# Designing a minibinder against DNA endonuclease V

The site on this Pseudomonadota DNA endonuclease V posed a problem of mixed chemistry. It combined a strand offering backbone hydrogen bonds, a helix with exposed nonpolar side chains, and scattered charges, all to be matched by one 75-residue binder. All structures and binding effects described here were computed, and none was measured.

Target sequence: MVEIFKDFLPDFHFKDIDRLFMTEILPWFFQDTVVTGHKHFMFSHVFMNDGNVVNPRLFEPVRGMIPELLKKTKFIGVTRIRAVLYTNQGREIIHPTHTDIPLDSEFSDKFKTAVYHVNSCNGKTVIGDQEIISQANQMILFDNIPHYGTTQTDTDIRVVLNFNLRIE

Starting binder: MKEFPKFMPLKEFMKLLIRTQILRLLAKSSGSSSFDDDDDDLEVKAQKIIEEIDSDDVDELLKIYEKLKKKLKEN

Predicted complex (target, then binder):
């Protein structure tokens, strides 16, 4: 089941997020795969990985989103927070289906995934039969289940924030 | 054999958020400091205040965080 929260952040907080990601503030790092084993590129900025803050300098507006998530769902911790940027490549590119935590992990059912859409565009997050088109300031929340994303054709970039939340 | 994904517990995450709000409040209050020796390490002051918050309850930490945010808005 996918929960959808439109207008997730208060306007002042959304404006900070929009400025951080959609202007020349945040450094972006090239990745030659979106899903391991497949040749699709993207750009990323990792704030938290494996429970550790790894890029603290520009993290404040993003970490302030966790209290807002706590208003929507219960969790006991945070494993990963990563921003991803997809460039317009002239066509819709459909990335491979995956789960954020491997299904063969004994903790695969102990996580939820949250995807925050920074800007509006025709790129999608697809979970089962639900296609979620990117809307600015929209957060979606779902269990650790198969999903995929697409690139966009109507904006120069598509930016999302991915959260992996430990439930129990 | 693979390692299980680690996570930062919410109590620790909330203390990071609270620390940031305390640093902001301290920076506001020090904007009119009258002592040169009061140019002390705001990080040290913030850490001492955090250590005095004797709670590991996430709900209590959330309440503290919200109070600090409100106080920052009020100056």

The binder's N-terminal loop ran along the target strand around Val78, while its first and third helices met the target helix around Pro67. Each candidate was made from the working design, the best so far, and compared with it. All replacements were in the binder.

## 1. Phe7→Arg

The Phe7→Arg variant's predicted affinity for the target fell sharply. Phe7, in the binder's loop, had rested against target Ile76, Gly77, Thr79 and Arg166. With arginine, no reliable complex was obtained. A positive charge was probably unwelcome beside Arg166 and on a surface previously covered by a nonpolar ring.

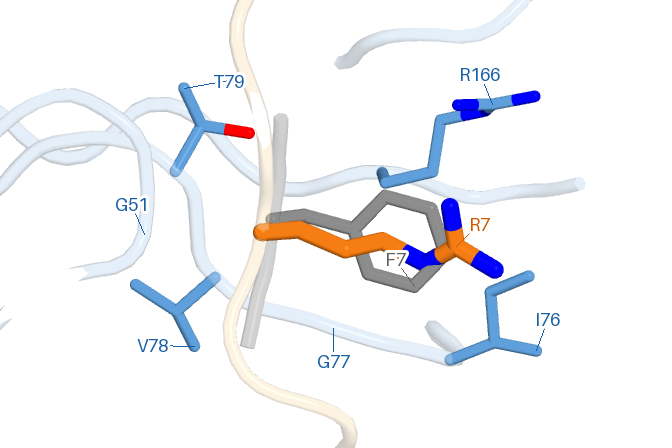
Phe7→Arg near target Ile76, Gly77, Thr79 and Arg166, with the old side chain gray, the new one orange and target residues blue. Throughout, dashed lines are the polar contacts of just the one model drawn; the text follows the consensus of the predictions, so the two can differ.

## 2. Phe7→Glu

Phe7→Glu was predicted to make the binder far less potent than the working design. Glutamate might in principle have paired with target Arg166, but the binder could not be placed with confidence. Since both charges fared badly, this position seemed to need nonpolar packing.

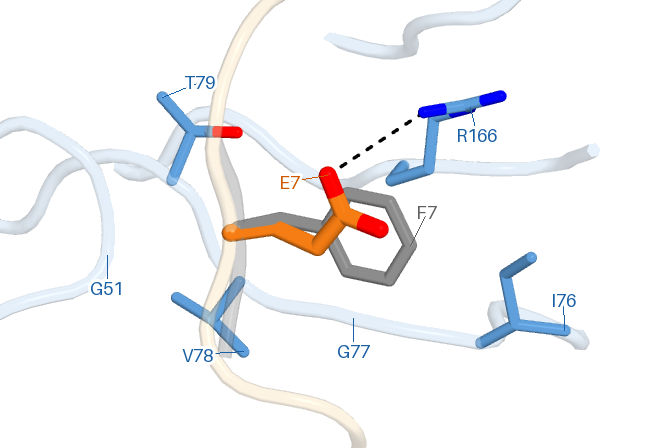
Phe7→Glu near target Ile76, Gly77, Thr79 and Arg166.

## 3. Lys2→Met + Phe7→Met + Met8→Gln

In this variant, the modelled interaction was greatly weakened, and the binding geometry became uncertain. Binder Lys2 had made no lasting contact. Met8 had touched target Met48 and Gly51 while its backbone hydrogen-bonded to Val78. Polar glutamine may have suited that setting poorly, but the three effects could not be separated.

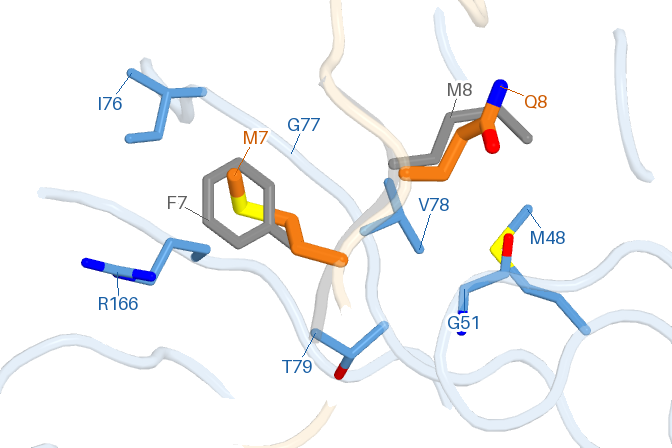
Phe7→Met and Met8→Gln near target Met48, Gly51, Ile76, Val78 and Arg166.

## 4. Met8→Glu + Pro9→Thr + Gln21→Val

Predicted affinity dropped steeply, and no dependable binding mode emerged. Binder Pro9 had only grazed target Ile76 and Gly77, as Gln21 had Glu60. A charge in place of Met8, beside target Met48, was a plausible cause, although losing proline could also have loosened the loop.

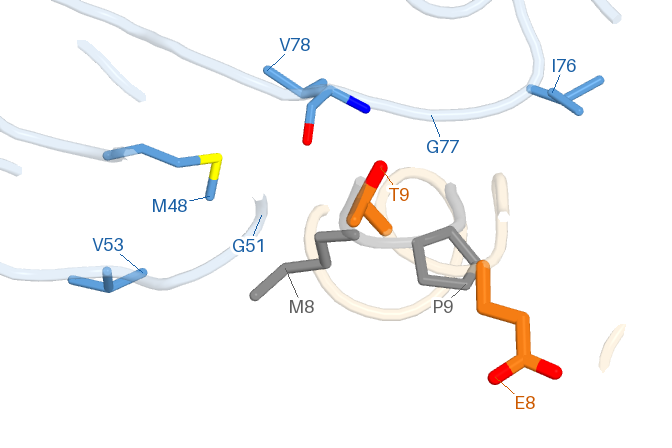
Met8→Glu and Pro9→Thr, superimposed on the earlier design's pose, near target Met48, Gly51, Ile76 and Gly77.

## 5. Pro5→Arg + Lys6→Arg + Leu62→Phe

These replacements left the binder about equally potent in the prediction. Binder Pro5 had lain against target Phe111; Arg5 instead touched Phe107, formed a salt bridge with Glu106 and made a backbone hydrogen bond to Arg166. Arg6 traded lysine's backbone bond to target Asp50 for a salt bridge. In the third helix, Phe62 kept target Pro67 and added Lys71.

The new salt bridges brought no net gain, perhaps because exposed charges were already well satisfied by water. The starting binder remained the working design.

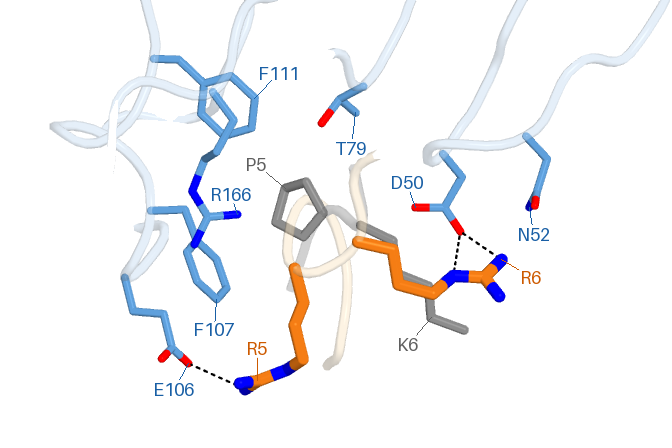
Pro5→Arg and Lys6→Arg near target Asp50, Glu106, Phe107, Phe111 and Arg166.

## 6. Leu10→Phe + Leu62→Val + Tyr65→Leu

The computed interaction was much weaker, with no trustworthy placement of the binder. Leu10, at the start of its first helix, had fitted against target Leu70, Phe75 and Ile76, with a backbone hydrogen bond to Ile76. Binder Leu62 and Tyr65 had both covered target Pro67. Crowding at position 10, thinner coverage of the proline, or both could have been responsible.

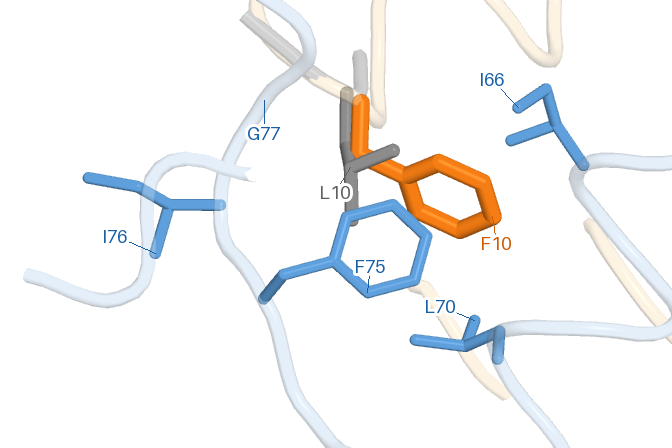
Leu10→Phe near target Ile66, Leu70, Phe75 and Ile76.

## 7. Phe7→Trp + Pro9→Val + Phe13→Arg

This variant's predicted affinity decreased greatly, and its position on the target was unresolved. Phe13, in the binder's first helix, had occupied a largely hydrophobic pocket formed by target Met48, Phe59, Arg63, Ile66, Val78 and Ile81. Burying a positive charge there would probably be costly, though the two loop replacements may have contributed.

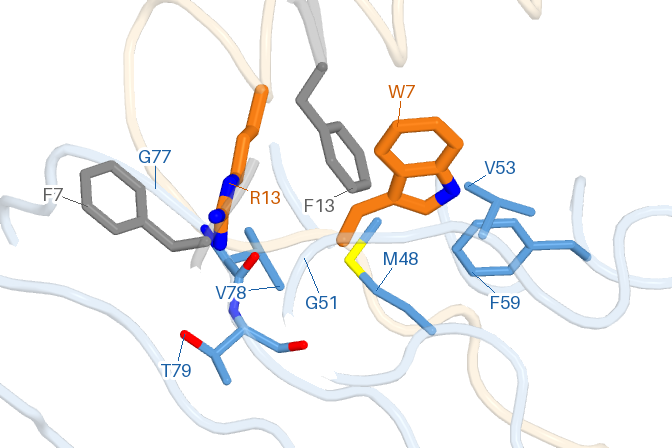
Phe13→Arg and Phe7→Trp, overlaid on the earlier design's pose, near target Met48, Phe59, Gly77 and Val78.

## 8. Leu10→Ala

Leu10→Ala was predicted to make the binder more potent. Alanine gave up target Leu70 but still touched Phe75 and Ile76, and kept the backbone bond to Ile76. Binder Met14 and Val58 now reached Leu70, and Met14 also met Pro67. Some packing was lost elsewhere, including binder Phe13 against target Phe59.

The smaller side chain apparently let neighbouring residues settle onto the target helix. This candidate became the working design.

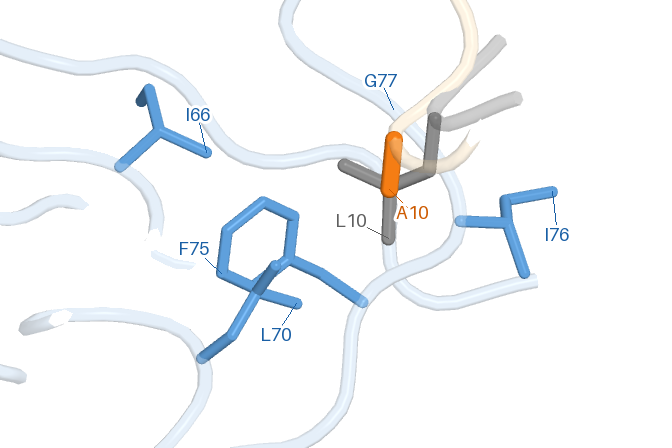
Leu10→Ala near target Ile66, Leu70, Phe75 and Ile76.

## 9. Leu17→Phe

In the Leu17→Phe variant, the predicted interaction was severely weakened. Leu17, in the binder's first helix, had lain against target Arg63 and Pro67. Phenylalanine retained both and added Gly64, so the contacts alone did not explain the loss. The ring may have been too bulky for such a close approach to the target helix.

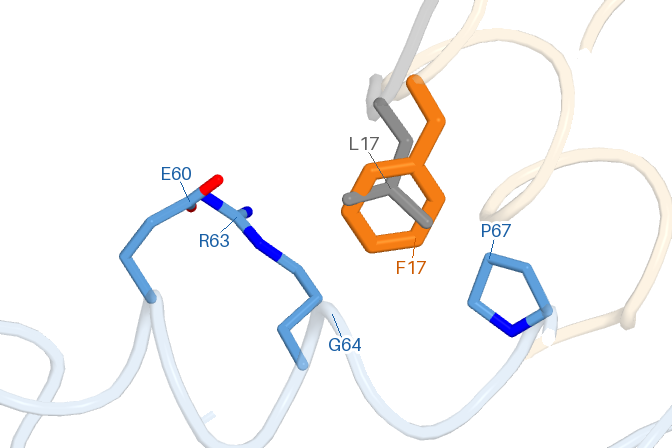
Leu17→Phe near target Glu60, Arg63, Gly64 and Pro67.

## 10. Thr20→Asp

The Thr20→Asp variant's computed affinity was roughly maintained. Thr20, further along the first helix, had only brushed target Glu60, whereas aspartate formed a salt bridge with Arg63. The cost of shedding water, or repulsion from Glu60, may have offset that attraction. Threonine was retained.

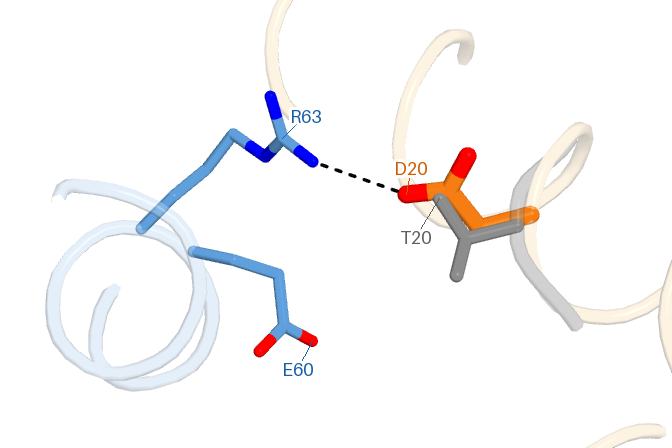
Thr20→Asp near target Glu60 and Arg63.

## 11. Leu62→Trp

Leu62→Trp was expected to render the binder far less potent. Leucine had covered target Pro67 and Leu70; tryptophan touched Pro67 and Lys71 instead. Binder Tyr65 lost Pro67, Leu17 lost Arg63, and Lys6 lost its backbone bond to Asp50, despite some new packing elsewhere. Phenylalanine had been tolerated here in candidate 5, alongside other changes, so the still larger indole may have exceeded the available space.

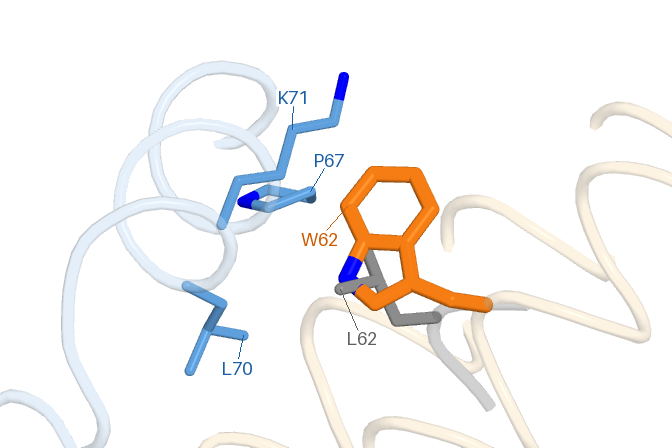
Leu62→Trp near target Pro67, Leu70 and Lys71.

## 12. Phe7→Glu + Ala10→Asp + Leu62→Phe

The modelled interaction was far weaker, and no credible complex resulted. Glu7 had already been damaging alone and could have sufficed. Asp10 also put a charge where alanine had touched target Phe75 and Ile76, but neither its effect nor that of Phe62 was isolated.

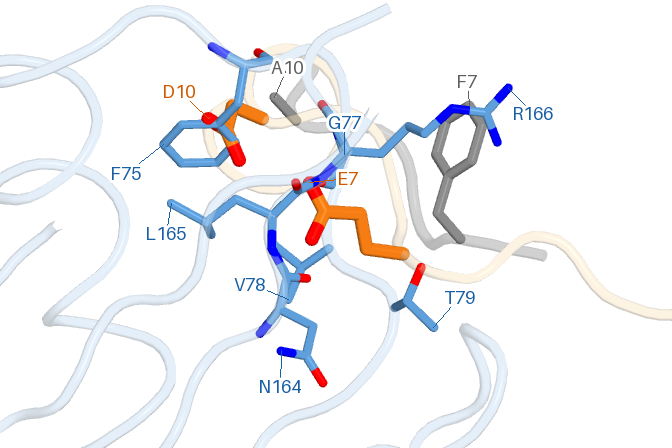
Phe7→Glu and Ala10→Asp, superimposed on the earlier design's pose, near target Phe75, Gly77, Val78 and Arg166.

## 13. Glu3→Arg

Predicted affinity was essentially unchanged by Glu3→Arg. Near the binder's N-terminus, glutamate had had no steady partner, while arginine formed a salt bridge with target Asp50. Once again an added ion pair seemed worth little, and the replacement was not kept.

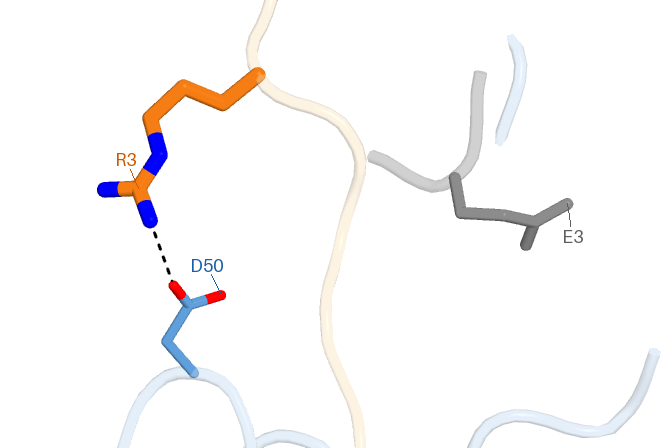
Glu3→Arg near target Asp50, with the old binder laid onto the new pose.

## 14. Lys6→Phe + Phe7→Met + Phe13→Leu

This combination made the binder much less potent in the prediction and left its docking uncertain. Binder Lys6 had touched target Asp50 and made backbone hydrogen bonds to Asp50 and Thr79. A hydrophobic ring may have suited that polar spot poorly. However, the side chains on the target strand and in the pocket changed too, so no single cause could be assigned.

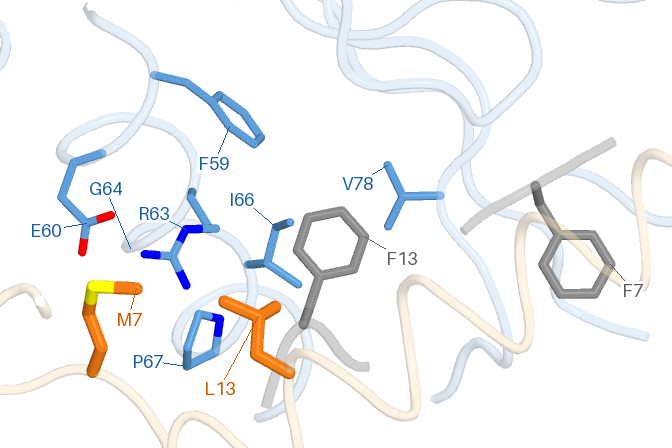
Phe13→Leu and Phe7→Met, shown with target Phe59, Arg63, Ile66, Pro67 and Val78.

## 15. Phe7→Met + Leu17→Val + Lys73→Gln

In this variant, the predicted interaction was strengthened. Met7 kept phenylalanine's contacts with target Ile76, Gly77 and Arg166, but not Val78. Val17 stayed on target Pro67 and released Arg63, which binder Leu16 now touched. Gln73, in the third helix, just reached target Phe12, where lysine had had no steady contact. Binder Ala10 gained Leu70 and Thr20 gained Glu60, while Lys6 lost its contacts with Asp50 and Thr79.

No replacement could be credited alone, but Met7 was evidently acceptable, and the smaller Val17 fitted the idea of limited room there. All three entered the working design.

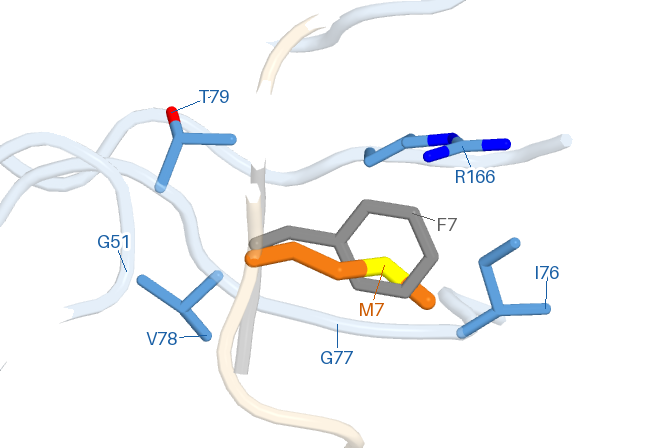
Phe7→Met near target Ile76, Gly77, Val78 and Arg166.

## 16. Phe13→Leu

The Phe13→Leu variant's predicted affinity was approximately maintained. Leucine kept target Ile66 and Val78 and gained Phe59, but lost Met48, Arg63 and Ile81. Binder Val17 and Thr20 picked up Arg63, and Met8 reached Val53, possibly compensating. Phe13 was retained.

With Met7 and Leu13 tolerated together here, Lys6→Phe became the likeliest source of the loss in candidate 14, although the backgrounds differed.

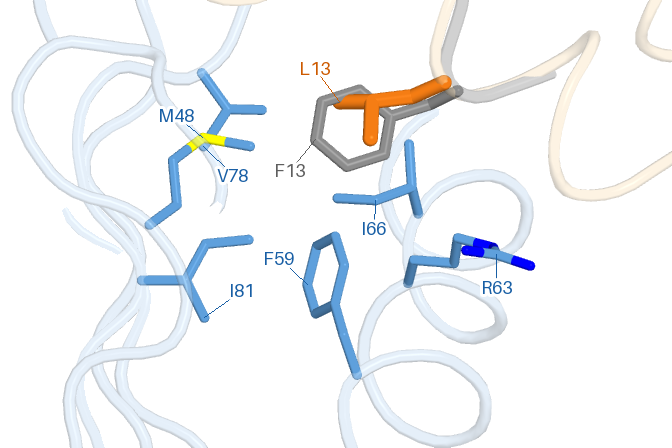
Phe13→Leu near target Met48, Phe59, Ile66, Val78 and Ile81.

## What the target wanted from a binder

The best design was candidate 15, carrying Phe7→Met + Leu10→Ala + Leu17→Val + Lys73→Gln. It was predicted to bind far better than the starting binder, with a confidently modelled interface.

Final binder: MKEFPKMMPAKEFMKLVIRTQILRLLAKSSGSSSFDDDDDDLEVKAQKIIEEIDSDDVDELLKIYEKLKKKLQEN

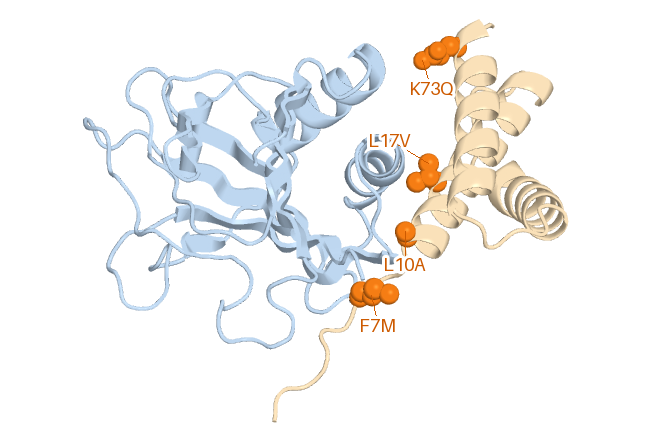
The final complex, with the target pale blue, the binder pale orange and side chains that differ from the start as orange spheres.

The predictions favored a nonpolar interface aligned by backbone hydrogen bonds from binder Met8 to target Val78 and from Ala10 to Ile76. Along the strand, binder position 7 suited methionine or phenylalanine, while Met8 covered target Met48. Position 13 accepted phenylalanine or leucine in the pocket around target Ile66 and Val78.

Against the target helix, they favored modest size: alanine at binder position 10, valine or leucine at 17, and leucine at 62. Together with Met14, Val58 and Tyr65, these covered target Pro67 and Leu70. Binder Arg24 paired with target Glu60, and Glu66 and Lys69 with target Lys71 and Glu68, but introducing further salt bridges gave no clear predicted benefit.

The clearest things to avoid were charge at binder position 7, phenylalanine at 17 and tryptophan at 62. Polar or charged side chains at 8, 10 and 13, and phenylalanine at 6 or 10, also looked unfavorable, though only in combination with other replacements.